Scientist: The target is an AraC family transcriptional regulator from Bacillota, possibly just one domain of it: MKIEEFKDIKIAYMRRIGEYGLENKSLMEKFKLHLEHQELLDERTIILGIALDNPLYVSKENQRYDVGMIISDENIDYNLPIRNIDNGQYAVFEVEHDEKAISEFWENIQTLTADLVLDDSKPIIERYTFPKIASNLCEFCIPLK

The starting design is a minibinder of 63 residues: MDDFEELAGSAAQGWILREILKEADDDGRISEEVYERGAREARRAFSGPALRLFLRMLERVLR

The predicted pose of the binder on its target:
């Protein structure tokens, strides 16, 4: 676990509105193809998956999921909307990218974050980078107060 | 990037589980009452494979 400060991060993104689940995978696949067609997918590309709505308070048909790429050059036409990621500190956990490891991570989240003050007003972010995906790893960025 | 999309959206399940675990005891276990409420919320939030995966995670933290 590492503490990172997110500041002035912008993404070019796609959004799906609807129940979380299988269609999140479909959105990510569509996004990856878009980047490939635009020649934007390379070893420096950072992709974020963001569940924006708390399903305890937002009905299935209104839940938002964003898939985006962190951008540094605003002069490039990504042919996608652009938005900011909430600034602040994030606890970044590196997890093996498989169903068992991810399930165990979430089952133990209370212990893993026992000494942290989490910010429930911000979404948890899935982060995918080329080097980590190549090593079968992914990251969960949990916002802190 | 290869094959990362297979688990896209898994943090949404974790986000809901995290909210439920706020009611867990010191051992990270939840009561049957909390479990039943969490399962009810999950059925409103997810369907299909996502729902099944979430319910399995929830059962593993039941007292």
């Amino acid at each position: 676990m590492k503490i990172e400060e997110f500041k002035d991060i912008k993404i070019a993104y796609m959004r799906r509105i609807g129940e979380y689940g299988l269609e999140n995978k479909s959105l990510m696949e569509k996004f990856k193809l878009h980047l490939e067609h635009q020649e934007l997918l390379d070893e420096r590309t950072i992709i974020l998956g963001i569940a924006l709505d708390n399903p305890l308070y937002v009905s299935k048909e209104n839940q938002r999921y964003d898939v985006g790429m962190i951008i540094s050059d605003e002069n490039i036409d990504y042919n996608l909307p652009i938005r900011n990621i909430d600034n602040g500190q994030y606890a970044v956990f590196e997890v093996e990218h498989d169903e068992k490891a991810i399930s165990e991570f979430w089952e133990n989240i209370q212990t893993l974050t026992a000494d942290l003050v989490l910010d429930d007003s911000k979404p948890i972010i899935e982060r995918y980078t080329f080097p980590k995906i190549a090593s079968n790893l992914c990251e969960f960025c949990i916002p802190l107060k | 990037m290869d094959d990362f999309e297979e688990l896209a959206g898994s943090a949404a399940q974790g986000w809901i589980l995290r909210e439920i675990l706020k009611e867990a005891d010191d051992d990270g276990r939840i009561s049957e009452e909390v479990y039943e409420r969490g399962a009810r919320e999950a059925r409103r939030a997810f369907s299909g494979p996502a729902l099944r995966l979430f319910l399995r995670m929830l059962e593993r933290v039941l007292r």

How does it sit?

Colleague: All the structures and binding effects here are computed, not measured, and may be mistaken. The binder's opening loop lays Phe4 against the target's Met28, Ile47, Tyr128 and Ile133. The backbone of binder residues Gly9 to Ala11 hydrogen-bonds to target Glu126. Helix 1 then runs between the target's Pro55 and Leu56 on one side and its Trp106 on the other, with binder Arg18 and Lys22 forming salt bridges to target Asp120. Helix 2 also meets the target's Pro55 loop, while helix 3 rests on target Glu99, Ser103 and Glu107. This design is the current lead until a mutant beats it.

Scientist: What does E5S do? In the opening loop, binder Glu5 lies against target Met28 and the like-charged Glu29.

Colleague: Predicted affinity is about the same. Serine keeps both contacts and hydrogen-bonds to target Lys32, so the charge repulsion it removes probably costs little.

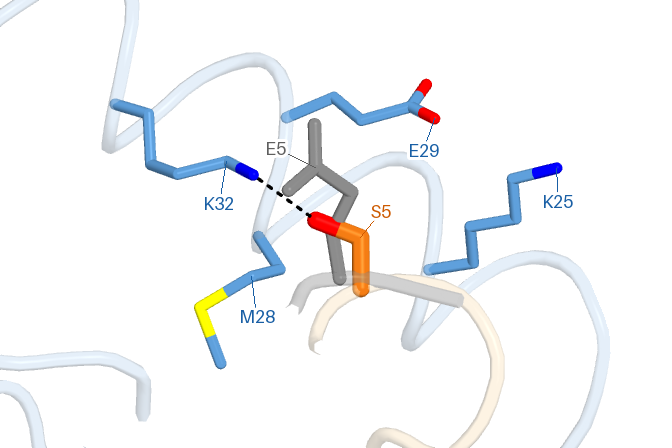
E5S beside target Lys25, Met28, Glu29 and Lys32, with the old side chain gray, the new one orange and target residues blue. Each close-up shows one of several predicted models, with close polar atoms joined by dashes; the text counts only contacts that most of the models share.

Scientist: And E6D? Binder Glu6 rests on target Lys25, forms a salt bridge with it, and sits near target Glu29.

Colleague: The predicted effect is neutral. The shorter aspartate keeps the salt bridge but gives up both the packing and the closeness to Glu29, changes that may offset each other.

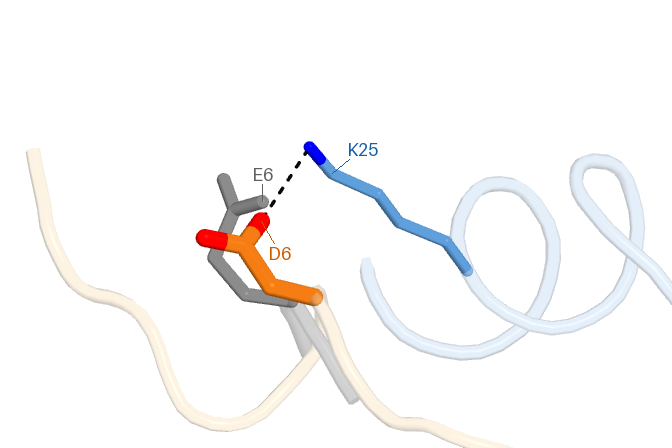
E6D shown with target Lys25.

Scientist: In helix 2, binder Ala45 touches target Pro55. How does A45F fare?

Colleague: It comes out behind in the prediction. The mutant has no reliable modelled placement, so its contacts are unknown. The ring may be too bulky beside that target loop.

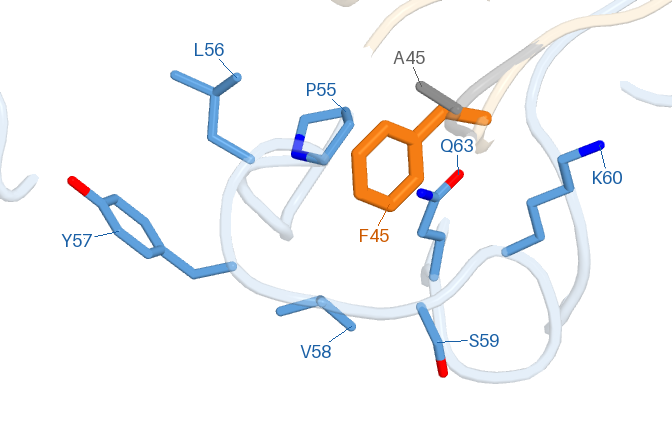
A45F laid onto the earlier design's pose, with target Pro55 through Lys60 and Gln63.

Scientist: What about A11N? Binder Ala11, early in helix 1, contacts target Glu126 and Phe140.

Colleague: The prediction hardly moves. Asparagine keeps the backbone bond to Glu126, reaches target Trp106 and hydrogen-bonds to the backbone of target Ile124. Losses elsewhere, including binder Glu6's salt bridge, may cancel those gains.

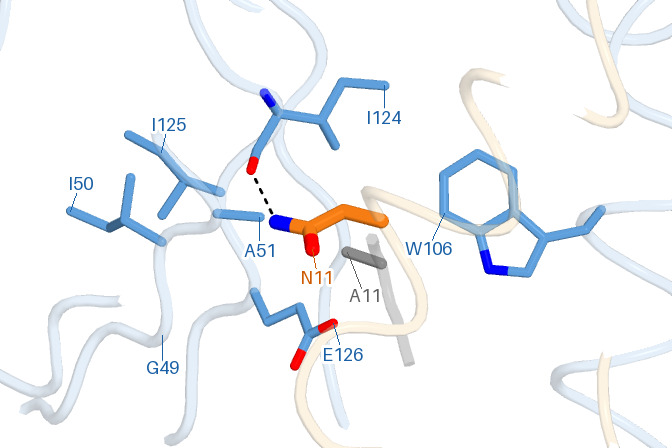
A11N among target residues including Trp106, Ile124 and Glu126.

Scientist: Suppose binder Ala45, on target Pro55, takes tyrosine instead: A45Y.

Colleague: Predicted affinity is lower, and no trustworthy pose emerges. Tyrosine shares phenylalanine's large ring, which again suggests a problem of size.

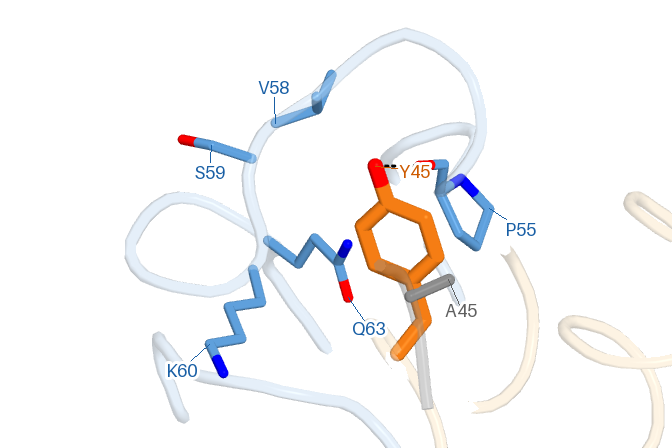
A45Y with target Pro55, Val58, Ser59, Lys60 and Gln63.

Scientist: Binder Phe46, in the loop after helix 2, leans on target Tyr20. What happens with F46M?

Colleague: It comes out level with the current lead in the prediction. Methionine only grazes Tyr20, while other contacts come and go. The pairing of the rings seems dispensable.

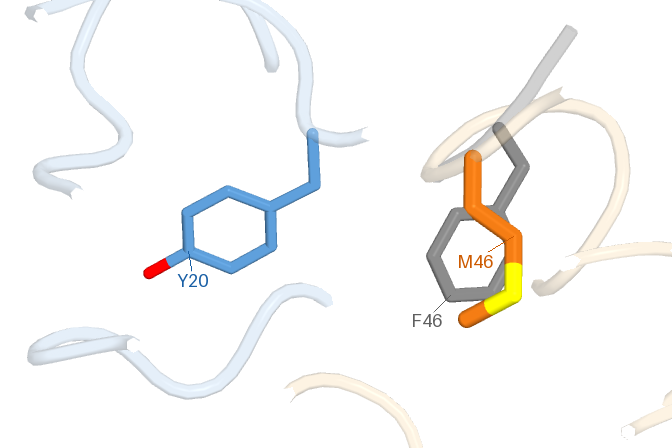
F46M next to target Tyr20.

Scientist: E5D shortens binder Glu5, which touches target Met28 and Glu29. Does that matter?

Colleague: There is little predicted change. Aspartate shifts onto target Lys25 and forms a salt bridge with target Lys32, but stays near Glu29's negative charge. As with serine, a new polar link here seems to add little.

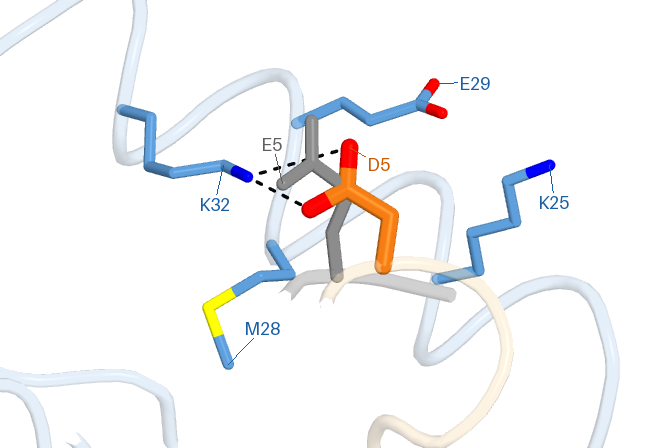
E5D with target Lys25, Met28, Glu29 and Lys32.

Scientist: How about F46L, where binder Phe46 meets target Tyr20?

Colleague: Predicted affinity holds steady. Leucine still packs against Tyr20, so a nonaromatic hydrophobic side chain apparently serves about as well.

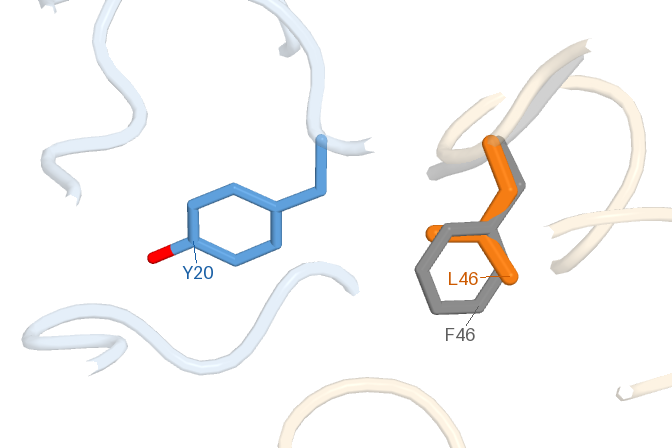
F46L next to target Tyr20.

Scientist: In helix 3, binder Val61 only brushes target Glu107. What does V61Q give?

Colleague: A tie in the prediction. Glutamine makes similarly faint contact, probably too little to matter. The starting design remains the current lead, with no swap carried forward.

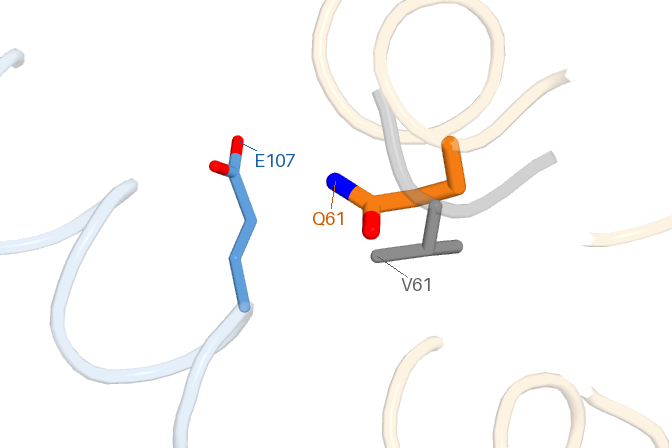
V61Q near target Glu107.

Scientist: Binder Gly14, in helix 1, is just within reach of target Trp106. What is the effect of G14A?

Colleague: The predicted effect is negative, and the mutant cannot be placed with confidence. Alanine usually stabilizes a helix relative to glycine, so the likelier trouble is that this face lies too close to the target for even a methyl group.

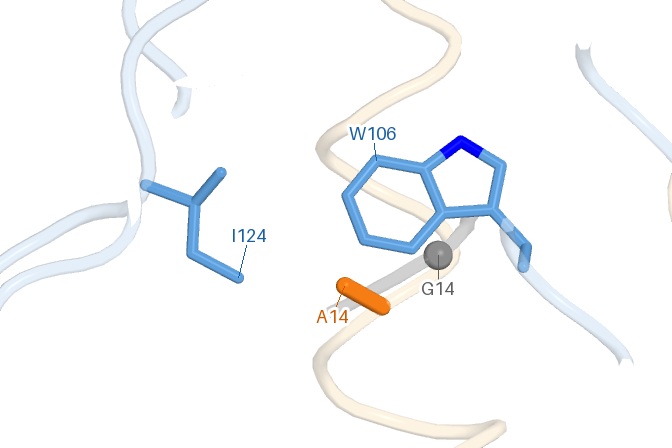
G14A with target Trp106 and Ile124.

Scientist: A turn along, binder Leu17 lies against target Trp106 and Glu107. What about L17M?

Colleague: That mutant comes out ahead in the prediction and becomes the current lead. Methionine packs against Trp106 alone. Binder Ser10 gains a backbone hydrogen bond to that tryptophan, and binder Trp15 meets target Pro55, though packing on target Phe140 and Gln110 is lost. The flexible, unbranched side chain may let the helix settle more comfortably.

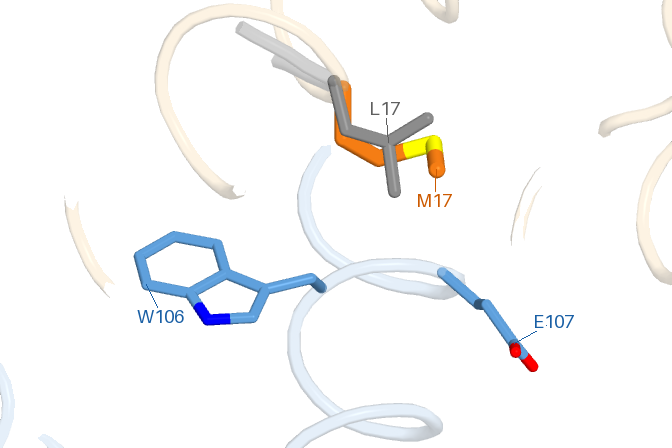
L17M beside target Trp106 and Glu107.

Scientist: With L17M kept, what does S31D do? Binder Ser31 is in a loop and has no lasting contact with the target.

Colleague: Predicted affinity is essentially unchanged. Aspartate finds no steady partner either, which probably explains it, and the swap is left out.

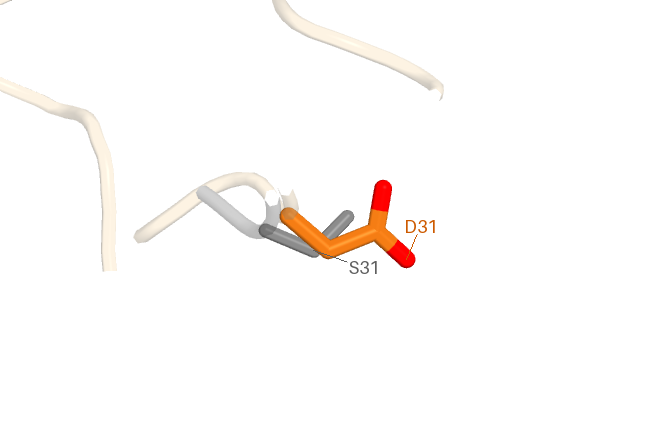
S31D, with no target residue close enough to be drawn.

Scientist: Back in helix 1, binder Ile16 touches target Pro55. How does I16M do?

Colleague: Predicted affinity is far higher, so the current lead now carries I16M/L17M. Methionine covers target Leu56 as well as Pro55. Binder Phe46 also reaches Pro55, and binder Arg44 makes a backbone-to-backbone hydrogen bond with target Lys60, while binder Leu21 eases off target Glu107. The longer side chain plausibly fits this hydrophobic patch better and helps seat helix 2 beside it.

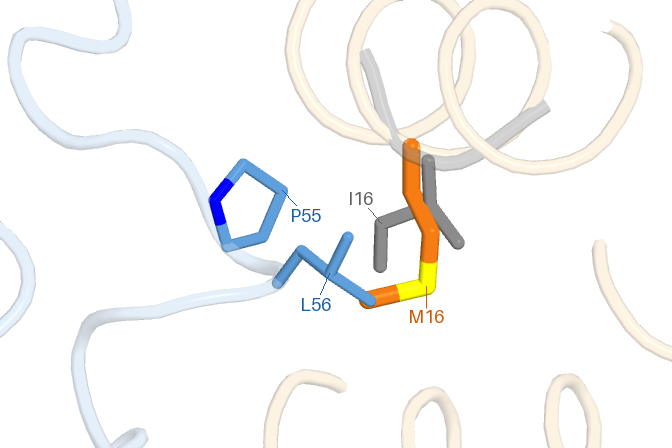
I16M with target Pro55 and Leu56.

Scientist: What if binder Met16, now on target Pro55 and Leu56, becomes aromatic through M16F?

Colleague: It falls behind the current lead in the prediction. Phenylalanine touches the same residues, so the contacts don't explain the drop. Perhaps a rigid ring follows the surface less well than methionine.

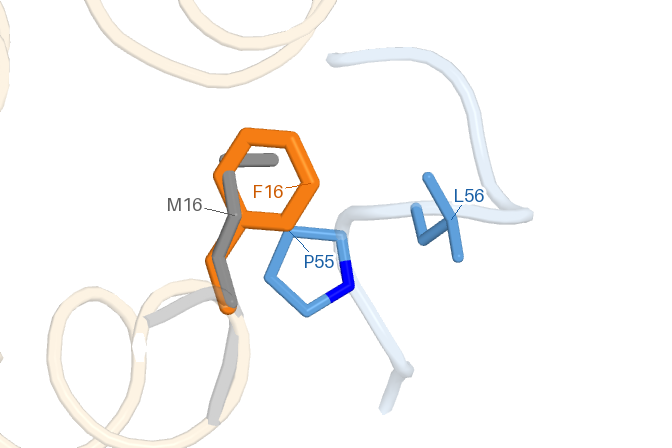
M16F with target Pro55 and Leu56.

Scientist: In the current lead, binder Gly14 skims target Trp106 and Ile124. What comes of G14F?

Colleague: The predicted effect is strongly negative. There is no dependable pose to inspect, but with alanine also disfavored, the simplest inference is that this spot has no room for a side chain.

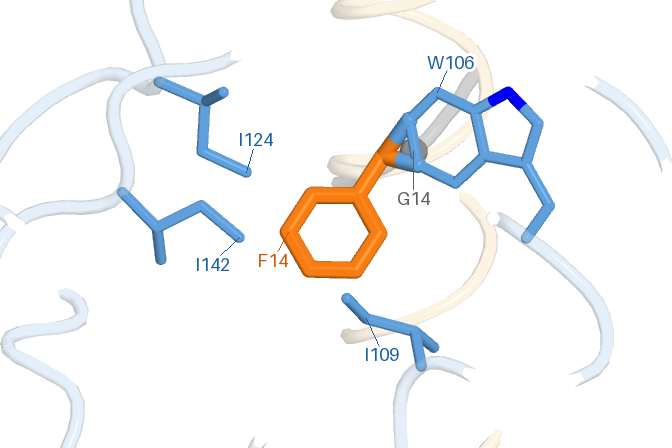
G14F among target Trp106, Ile109, Ile124 and Ile142.

Scientist: And L21H? Binder Leu21, further along helix 1, lightly touches target Trp106, Glu107, Ile109 and Gln110.

Colleague: It comes out far behind in the prediction. Histidine rests on Gln110 and hydrogen-bonds to it and to the backbone of Glu107. However, binder Met17 loses target Trp106, binder Arg18 loses target Ile109, and binder Val61 loses target Glu107. The new bonds seem to come at the expense of more valuable packing.

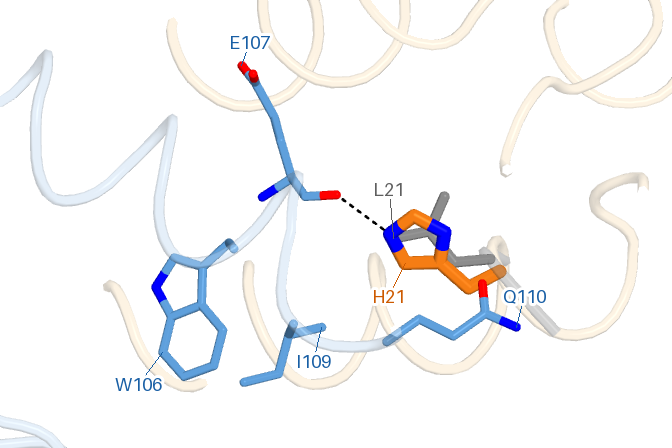
L21H beside target Trp106, Glu107, Ile109 and Gln110.

Scientist: M16E puts a charge where binder Met16 covers target Pro55 and Leu56. What follows?

Colleague: Much lower predicted affinity. Glutamate scarcely reaches either residue, and binder Glu41 loses its contact with Leu56. Glutamate is close to methionine in length, so the likely cause is its carboxylate, which prefers water to a nonpolar patch.

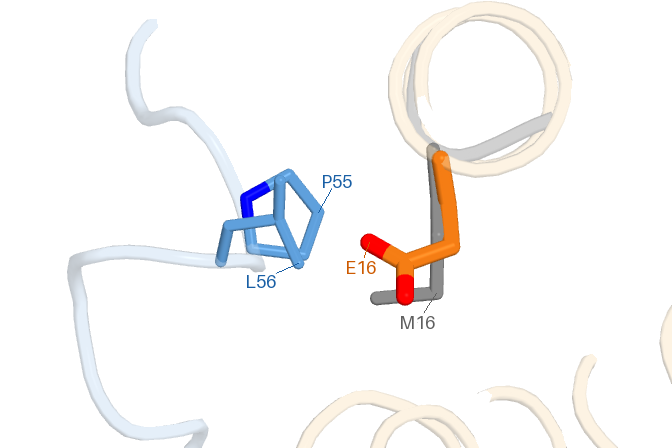
M16E with target Pro55 and Leu56.

Scientist: What does A45Y do on top of I16M/L17M? Here binder Ala45 touches target Pro55 and shares a backbone hydrogen bond with target Tyr20.

Colleague: The predicted effect is negative here too. Tyrosine keeps those contacts, bonds to Pro55's backbone and reaches target Ser59, Lys60 and Gln63. But binder Arg44's bond to Lys60 and binder Phe46's packing on Pro55, both gained with I16M, disappear, as does binder Met1's bond to target Lys32. The ring may wedge its neighbors away from the target.

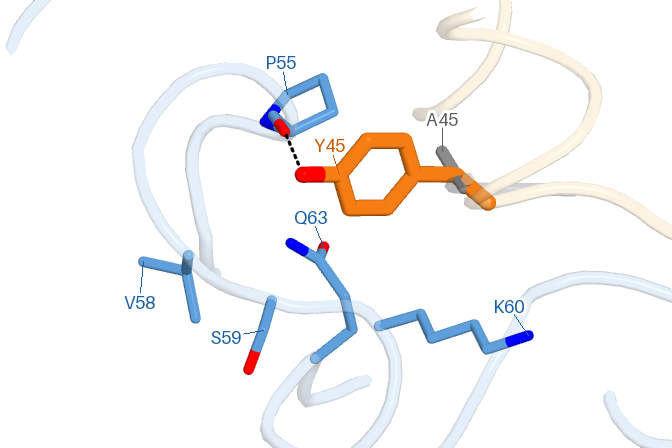
A45Y beside target Pro55, Val58, Ser59, Lys60 and Gln63.

Scientist: Which design is best overall?

Colleague: The I16M/L17M mutant, which comes out far ahead of the start in the prediction and has a confidently modelled interface: MDDFEELAGSAAQGWMMREILKEADDDGRISEEVYERGAREARRAFSGPALRLFLRMLERVLR

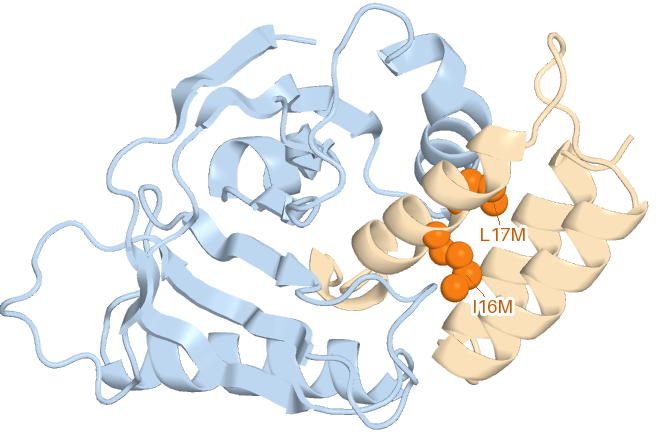
The whole final complex, with the target pale blue, the binder pale orange and the side chains changed by I16M/L17M as orange spheres.

Scientist: So what does this target want from a binder?

Colleague: The predictions favor flexible hydrophobic side chains on helix 1: above all Met16 across target Pro55 and Leu56, and also Met17 on target Trp106. They favor staying small at binder Gly14 and Ala45, and leucine over histidine at binder position 21. The modelled interface also retains binder Phe4 in its hydrophobic patch, the backbone bonds to target Glu126 and the salt bridges to target Asp120, although no swap tests their worth directly. Binder positions 5, 6, 11, 31, 46 and 61 tolerate the swaps tried, without predicted gain.

On the binder, the predictions argue against a side chain at 14, an aromatic ring at 16 or 45, and a negative charge at 16. They also disfavor extra hydrogen bonds that come at the cost of packing around the target's Pro55 and Trp106.